# Mutations at the interface of an antibody Fv and a Trm112p-like protein

The starting design was an antibody Fv modelled against a Trm112p-like protein from Bacteroidota. All structures and effects on binding were computed, not measured. Numbering is sequential along each chain.

Target: MKKDLINKLCCPFDKNELELQIFAEDLSEDIREGILICPSCKRYYPIIHGIPIMSPDEYREKELELPIINRWKNQLKTSTVENFRVIEK

Starting design: VH: QVQLVQSGSEVKKPGASVTVSCKASGYDFDFFFMHWVRQAPGQGLEWIGWIYPYIDYTNYGQKFEDRVSMTRETSISTAYMELRSLRSDDTAVYYCLTASPLSGPRFAYWGQGTLVTVSS VL: DIQMTQSPSTLSASVGDRVTITCRASQTISSYLAWYQQKPGKAPNILIYKASTLQNGVPARFSGGGSGTEFTLTISGLQPDDFATYYCQQYLIGLWTFGQGTKVEIK

Computed backbone of the complex, before any changes:
């Protein structure tokens, strides 16, 4: 995923701008792993293998995503996740 | 109900291009990959690539990367696959199909197929 | 690239038989494996995704098993409608690969 693509993305639920956290880049500095977070509804959208998963909740599988999110636990720091949303402590 | 309706069969000469269309209904077109798969007569299935309509993002099989273009028109829920520089071994039935970006073919609905015949 | 190898290439069976088709991946694909049924002149239909999850509307006589590199499709009590070609397909990460197919024929 090219870094400037974030300027064309919005939350598919509420249309708000998304905040990007980058966890891994390739040699071309394209994003390989990261997370997009809607600051309004707290929904998150993971970037996996360079693909932003911009799907509504009903089209997502929690059990496929959780192991990947858990790999990022240290980089997420104070946040945890539930029901495709970030939960602040 | 989910439905994918493809354009009609085509007869082309070597060196030409073909565009196959796939009109989707019954689901949120933007949020699923549209894959393209072909099957030559008497042969197995061959993956060509996908488009993610929401962000207009594509990924092509290495064999097709230099000759294929996938596009979409979201206002009419329609995906397009163009294959350029046709040769006789491109003769096949071309299918569109939906899939979730991460869950894969869980919502795998296939179009009816489009026969493209490439002959001199 | 991840290669998918099906066996057997052709399988002869009678109505009521239990048949098993095997699919092997060249490297681990976890459970990112689907099974399809295709009849002549028709698009493939998905039977199973996530290695063992039955698609809605698929008869319970179809079942999937395995993980990692070895997977099976089992048909318990083969019916006349089940004589078709079956494909496995990996969908781990960005690229799809189909097995070469297994034709199930009347004995």
């Amino acid at each position: 995923m090219k870094k400037d693509l974030i300027n064309k993305l919005c939350c598919p639920f509420d249309k708000n701008e998304l905040e990007l956290q980058i966890f891994a880049e390739d040699l071309s500095e394209d994003i390989r792993e990261g997370i997009l977070i809607c600051p309004s509804c707290k929904r998150y959208y993971p970037i996996i293998h360079g693909i932003p998963i911009m799907s509504p909740d009903e089209y997502r599988e929690k059990e496929l995503e959780l192991p990947i999110i858990n790999r990022w636990k240290n980089q997420l720091k104070t946040s945890t996740v539930e029901n495709f949303r970030v939960i602040e402590k | 109900q989910v439905q994918l309706v493809q354009s009609g069969s085509e007869v082309k000469k070597p060196g030409a291009s073909v565009t196959v269309s796939c009109k989707a209904s019954g689901y949120d077109f933007d949020f699923f990959f549209m894959h393209w798969v072909r099957q030559a007569p008497g042969q197995g299935l061959e993956w060509i690539g996908w488009i993610y309509p929401y962000i207009d993002y594509t990924n092509y099989g290495q064999k097709f990367e230099d000759r294929v273009s996938m596009t979409r028109e979201t206002s009419i829920s329609t995906a397009y696959m163009e294959l350029r520089s046709l040769r006789s071994d491109d003769t096949a039935v071309y299918y569109c199909l939906t899939a979730s970006p991460l869950s894969g073919p869980r919502f795998a609905y296939w179009g009816q197929g489009t026969l493209v015949t490439v002959s001199s | 690239d991840i290669q998918m190898t099906q066996s057997p290439s052709t399988l002869s069976a009678s109505v009521g038989d239990r048949v098993t088709i095997t699919c092997r991946a060249s490297q681990t694909i976890s459970s990112y494996l689907a099974w399809y049924q295709q009849k002549p002149g028709k698009a493939p239909n998905i039977l199973i995704y996530k290695a063992s999850t039955l698609q809605n509307g698929v008869p319970a006589r179809f079942s999937g098993g395995g993980s990692g590199t070895e997977f099976t499709l089992t048909i318990s009590g083969l019916q006349p409608d089940d004589f078709a070609t079956y494909y496995c397909q990996q969908y781990l990460i960005g690229l799809w690969t189909f097995g070469q197919g297994t034709k199930v024929e009347i004995k």

The heavy chain supplied most of the interface. CDR-H1 and CDR-H2 covered a largely nonpolar target surface formed by L9 to P12 and I51 to Y59. In CDR-H3, heavy L102 lay against target I48, L64 and E65, while heavy S103 and R106 made polar contacts with target E61. The light chain met target H49, E61, E63 and L64.

## Heavy position 31 and the CDR3 loops

The first mutant combined F to L at heavy position 31, Y to F at heavy 52 and S to N at heavy 100. Predicted target engagement improved relative to the start. Heavy L31 added target F13 to its contacts with P12 and P56. Heavy F52, lacking the hydroxyl, traded a hydrogen bond to the target M54 backbone for nonpolar contact with P52 and M54. Heavy N100 hydrogen-bonded to target S55 and the Y59 backbone, where serine had only grazed Y59. This mutant became the incumbent, the best design so far and the basis for further mutation.

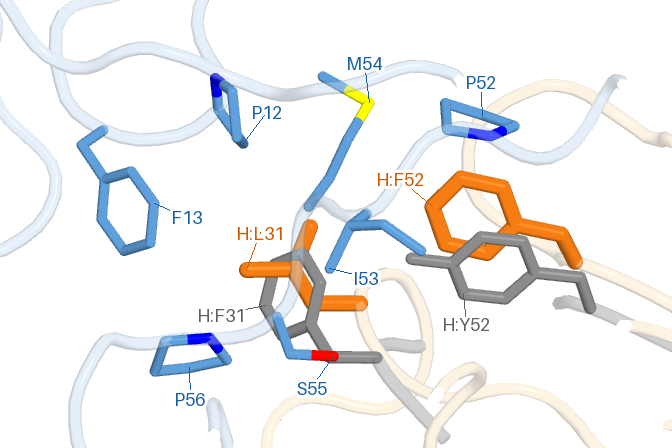
Heavy F31 to L and Y52 to F near target P12, F13, P52 and M54, with old side chains gray, new ones orange and target residues blue. Dashes in these pictures mark polar contacts in a single prediction; the text follows the consensus of the predictions, so the two can differ.

Reverting L to F at heavy position 31 and N to S at heavy 100 left the predicted hold neither tighter nor looser. The hydrogen bonds of heavy N100 disappeared, and heavy F31 touched target Y59 in place of F13. The incumbent stayed. Because this mutant differed from the start only by heavy F52, that nonpolar ring appeared sufficient for the earlier gain.

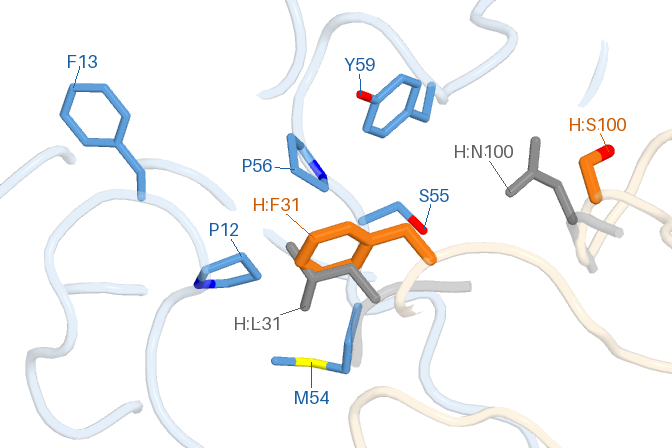
Heavy L31 to F and N100 to S near target P12, F13, S55 and Y59.

For L to F at heavy position 31 with I to L at light 93, the prediction was better binding. Heavy F31 kept target P12 and exchanged F13 and P56 for M54, while light L93 kept target H49 but left I48. Heavy D28 gained a salt bridge to target K15, although heavy Y54 lost contacts. Neither mutation could be credited alone, and both were carried forward.

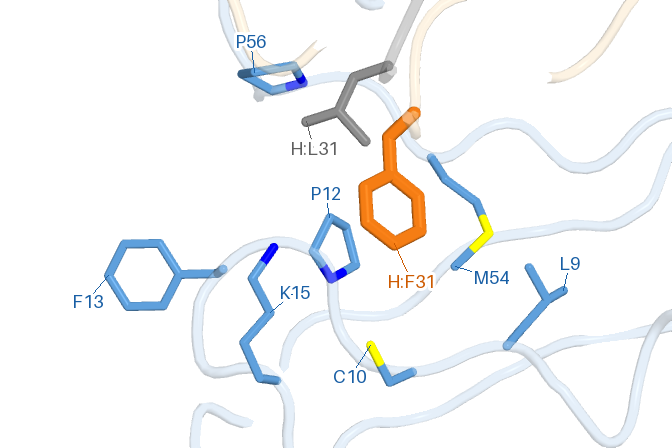
Heavy L31 to F near target P12, F13, M54 and P56.

Under F to L at heavy position 31 and L to F at heavy 102, predicted binding was severely impaired. Heavy L102 had rested among target I48, H49, I51 and I53; the larger ring left H49 and I51 and reached L64, E65 and I68. Heavy L31 regained target F13 and P56, and the salt bridge to target K15 was lost. The ring may have fitted the isoleucine patch poorly, but its effect was not isolated.

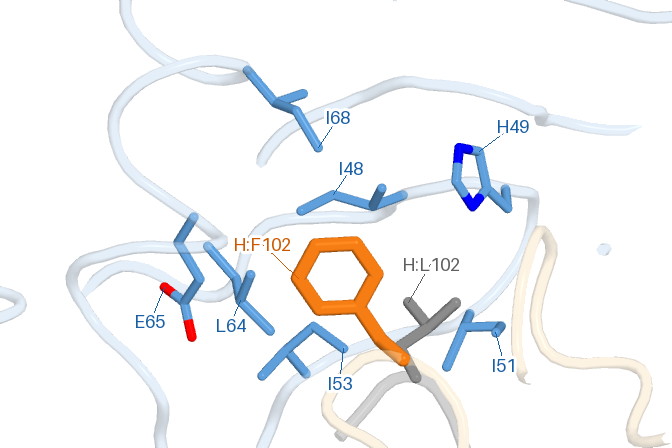
Heavy L102 to F near target I48, I51, I53 and L64.

## The nonpolar face and heavy position 100

Benchmarked against the incumbent, a mutant with F to W at heavy position 32 and I to Q at heavy 55 ranked far lower for predicted binding. Heavy F32 had lain against target S55, P56 and Y59, and heavy I55 against target M1, L5, K8 and L9. The mutant could not be placed reliably, so its contacts were unknown. Extra bulk at the first site or a polar amide at the mostly nonpolar second site could have been responsible.

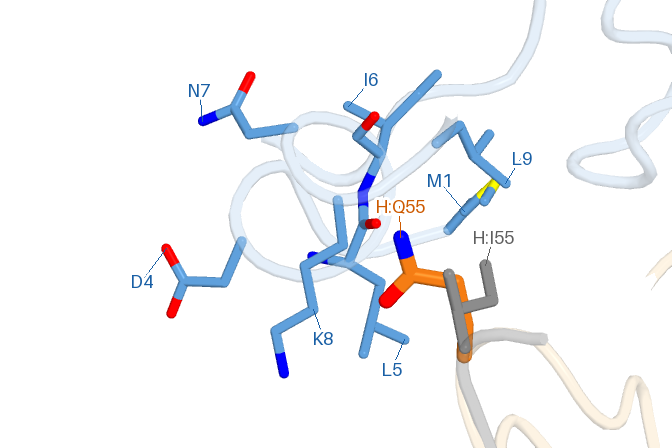
Heavy I55 to Q, overlaid on the incumbent's pose, near target M1, L5, K8 and L9.

Combining F to L at heavy position 33, Y to F at heavy 109 and G to Y at light 94 greatly reduced predicted engagement. Heavy L33 kept target I51 but lost P52, and heavy F109 lost a marginal contact with target Y59. Light Y94 spread over target I48, H49 and I51, where glycine had only brushed I51. That added contact did not rescue the combination.

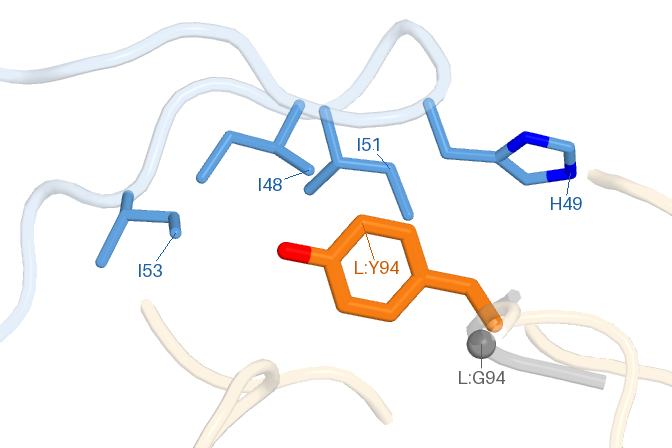
Light G94 to Y near target I48, H49 and I51.

The single mutation N to S at heavy position 100 made the modelled hold much looser. Direct contacts explained little: asparagine now only grazed target I53, and serine made no lasting contact. Heavy F32 lost target S55, heavy F33 lost target P52 and the salt bridge to target K15 broke, suggesting that asparagine helped position neighbouring loops. Any such role depended on context, since serine had been tolerated when light position 93 was isoleucine.

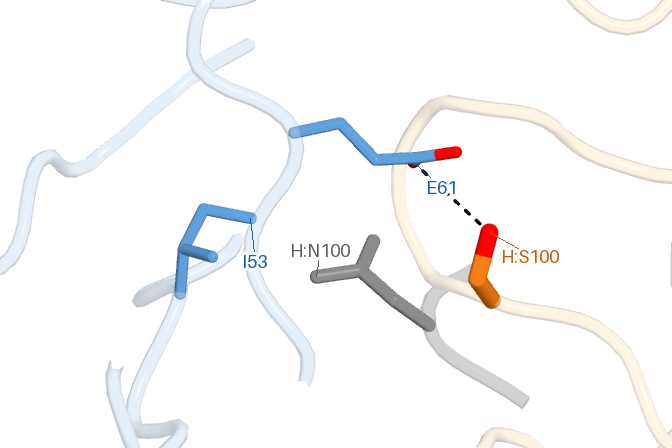
Heavy N100 to S near target I53 and E61.

With I to P at heavy position 55, N to Y at heavy 100 and F to H at heavy 107, the computed result was far worse. Heavy P55 kept only target L5 from the patch that isoleucine had covered. Heavy Y100 reached target S55 and Y59, while heavy H107 left Y59 and scarcely met target E61. The whole pose shifted, making the loss hard to assign.

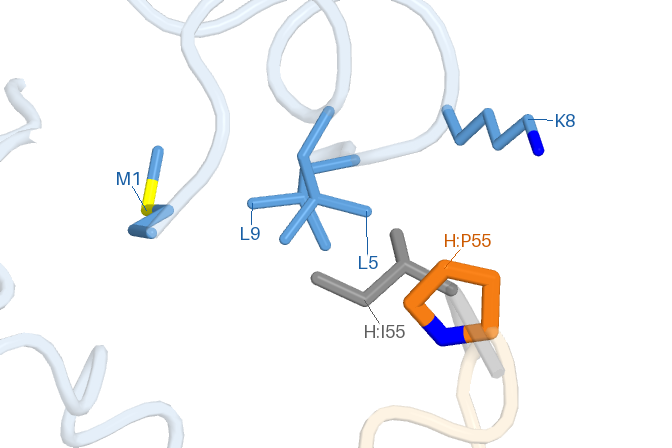
Heavy I55 to P near target M1, L5, K8 and L9.

Predicted binding was impaired by F to M at heavy position 31, F to L at heavy 52 and Y to M at light 32. Heavy M31 left target M54 but contacted P12, F13 and P56 and made a backbone hydrogen bond to S55. Heavy L52 only skimmed target P52, whereas the ring had covered P52 and M54, and light M32 lost a faint contact with target L64. Reduced coverage at heavy 52 was a plausible contributor.

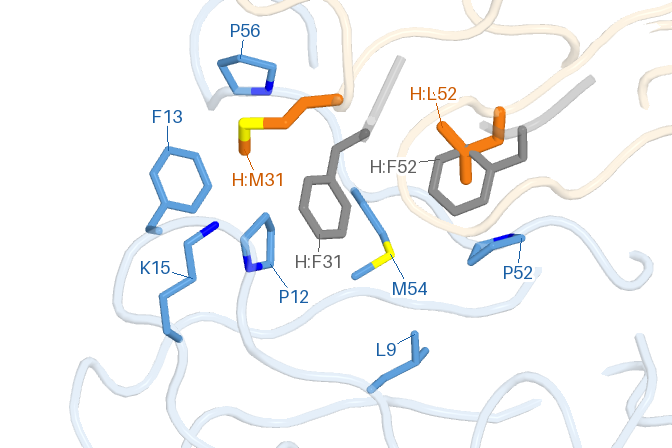
Heavy F31 to M and F52 to L near target P12, F13, P52 and M54.

A mutant with F to S at heavy position 32, W to Y at heavy 50 and Y to L at heavy 54 ranked far below the incumbent for predicted binding. Heavy S32 made no stable contact, heavy Y50 hardly reached target I51, and heavy L54 kept target L9 but lost C10. Each side chain had become smaller, consistent with a need for broad aromatic surfaces here.

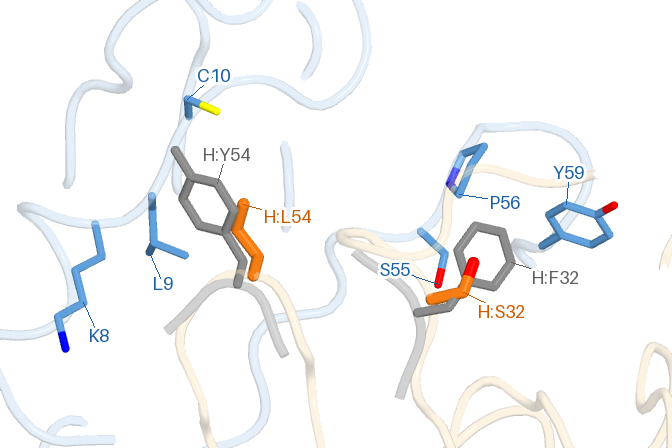
Heavy Y54 to L and F32 to S near target L9, C10, P56 and Y59.

## Around target H49 and I51

Mutating L to R at light position 93 improved predicted engagement relative to the incumbent. Like leucine, arginine rested against target H49, and heavy F107 gained contact with target E61. Arginine's long side chain can provide packing while leaving its charge exposed to water. It formed no salt bridge, however, and the contacts did not clearly explain the gain. The mutant became the new incumbent.

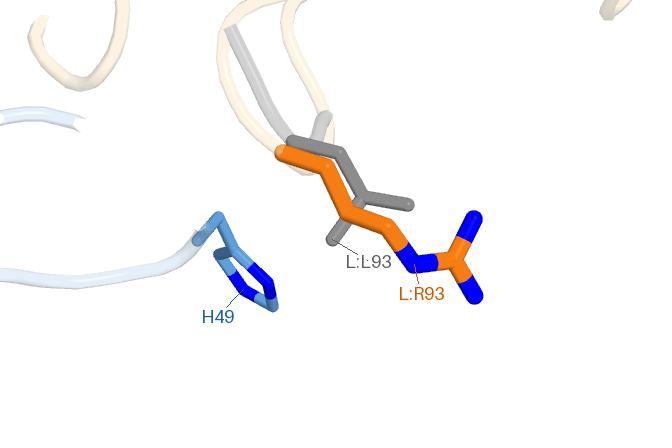
Light L93 to R beside target H49.

Changing W to F at heavy position 50 greatly loosened the predicted hold. Both rings touched target I51, but heavy F32, F33 and Y54 lost contact with target S55, P52 and C10, respectively. The larger indole may have supported the surrounding aromatic residues, which would also fit the poor result of the mutant carrying tyrosine here.

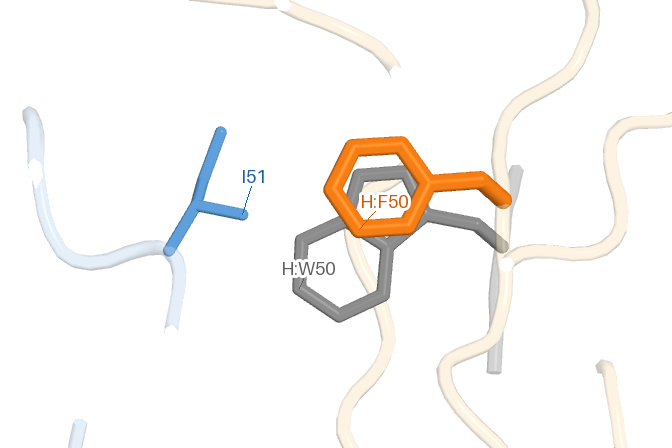
Heavy W50 to F beside target I51.

## The acidic patch and the central loop contacts

For S to P at heavy position 103 with R to G at heavy 106, the prediction was far worse binding. Heavy S103 had hydrogen-bonded to target E61, and heavy R106 had formed salt bridges with target E61 and E63. No dependable pose emerged for the mutant. Neither replacement could supply those side-chain interactions, and both could also have altered the shape of CDR-H3.

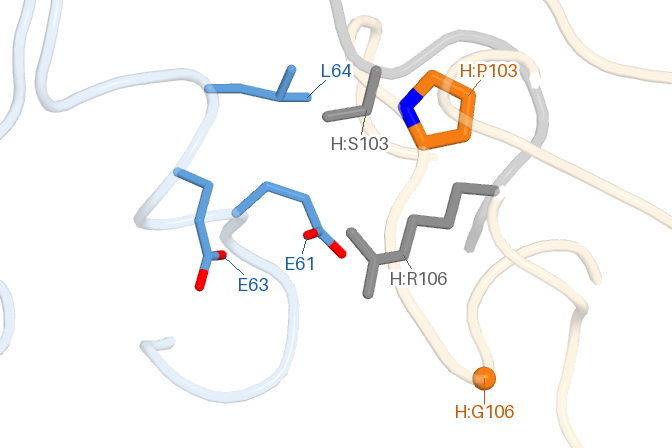
Heavy S103 to P and R106 to G near target E61, E63 and L64.

Under F to Y at heavy position 52 and Q to E at light 55, modelled binding was severely impaired. Heavy Y52 kept target P52 but lost M54, without recovering its original hydrogen bond. Light position 55 made no persistent target contact with either residue. The hydroxyl probably suited this nonpolar site poorly, in line with the early mutants, although an indirect effect of the added charge could not be excluded.

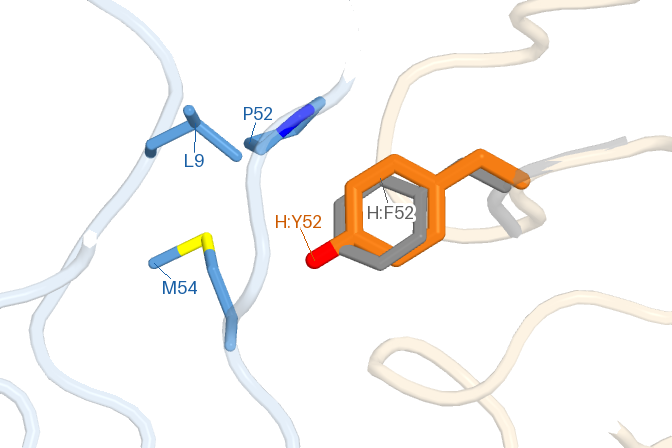
Heavy F52 to Y near target L9, P52 and M54.

Against the incumbent, the mutant with Y to D at heavy position 54 and L to V at heavy 102 ranked far lower for predicted binding. Heavy D54 only brushed target L9 and C10, which tyrosine had covered. The shorter heavy V102 kept target I51 and I53 but exchanged I48 for H49. Either a charge beside nonpolar residues or the reduced reach could have contributed.

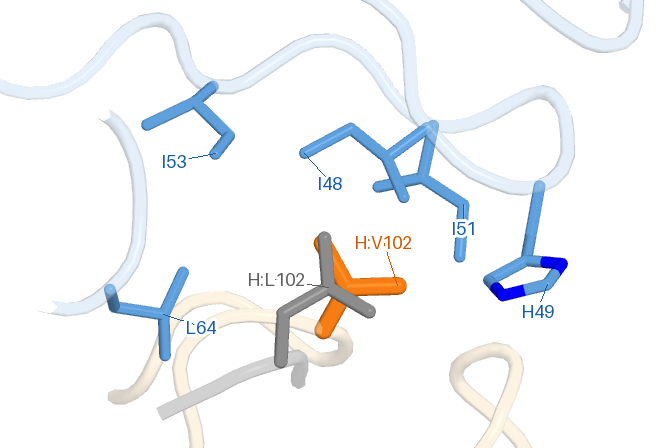
Heavy L102 to V near target I48, H49, I51 and I53.

## The whole interface

The best design was the incumbent that acquired light R93, and its predicted binding was far better than that of the start. Its net mutations were Y to F at heavy position 52, S to N at heavy 100 and I to R at light 93.

Final design: VH: QVQLVQSGSEVKKPGASVTVSCKASGYDFDFFFMHWVRQAPGQGLEWIGWIFPYIDYTNYGQKFEDRVSMTRETSISTAYMELRSLRSDDTAVYYCLTANPLSGPRFAYWGQGTLVTVSS VL: DIQMTQSPSTLSASVGDRVTITCRASQTISSYLAWYQQKPGKAPNILIYKASTLQNGVPARFSGGGSGTEFTLTISGLQPDDFATYYCQQYLRGLWTFGQGTKVEIK

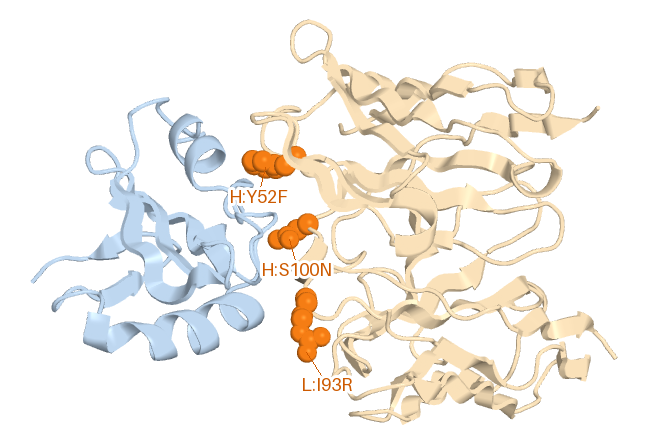
The final complex, with the target pale blue, the binder pale orange and side chains that differ from the start as orange spheres.

The predictions favored broad aromatic coverage of the target's loops: heavy F31 on target P12 and M54, heavy F32 on S55, P56 and Y59, heavy F33 and W50 on I51, and heavy Y54 on L9 and C10. The clearest preferences were tryptophan at heavy 50 and phenylalanine at heavy 52, the latter against target P52 and M54. Aliphatic heavy I55 covered target L5, K8 and L9, and heavy L102 covered target I48, I51 and I53.

Among polar residues, the predictions favored a hydrogen-bond donor at heavy 103 and a positive charge at heavy 106, facing the acidic patch of target E61 and E63. They also favored arginine at light 93 beside target H49 and, depending on context, asparagine at heavy 100. They argued against shrinking the aromatic residues, placing polar groups on the nonpolar face, resizing heavy L102 or removing the partners of target E61, though much of that evidence came from combined mutations.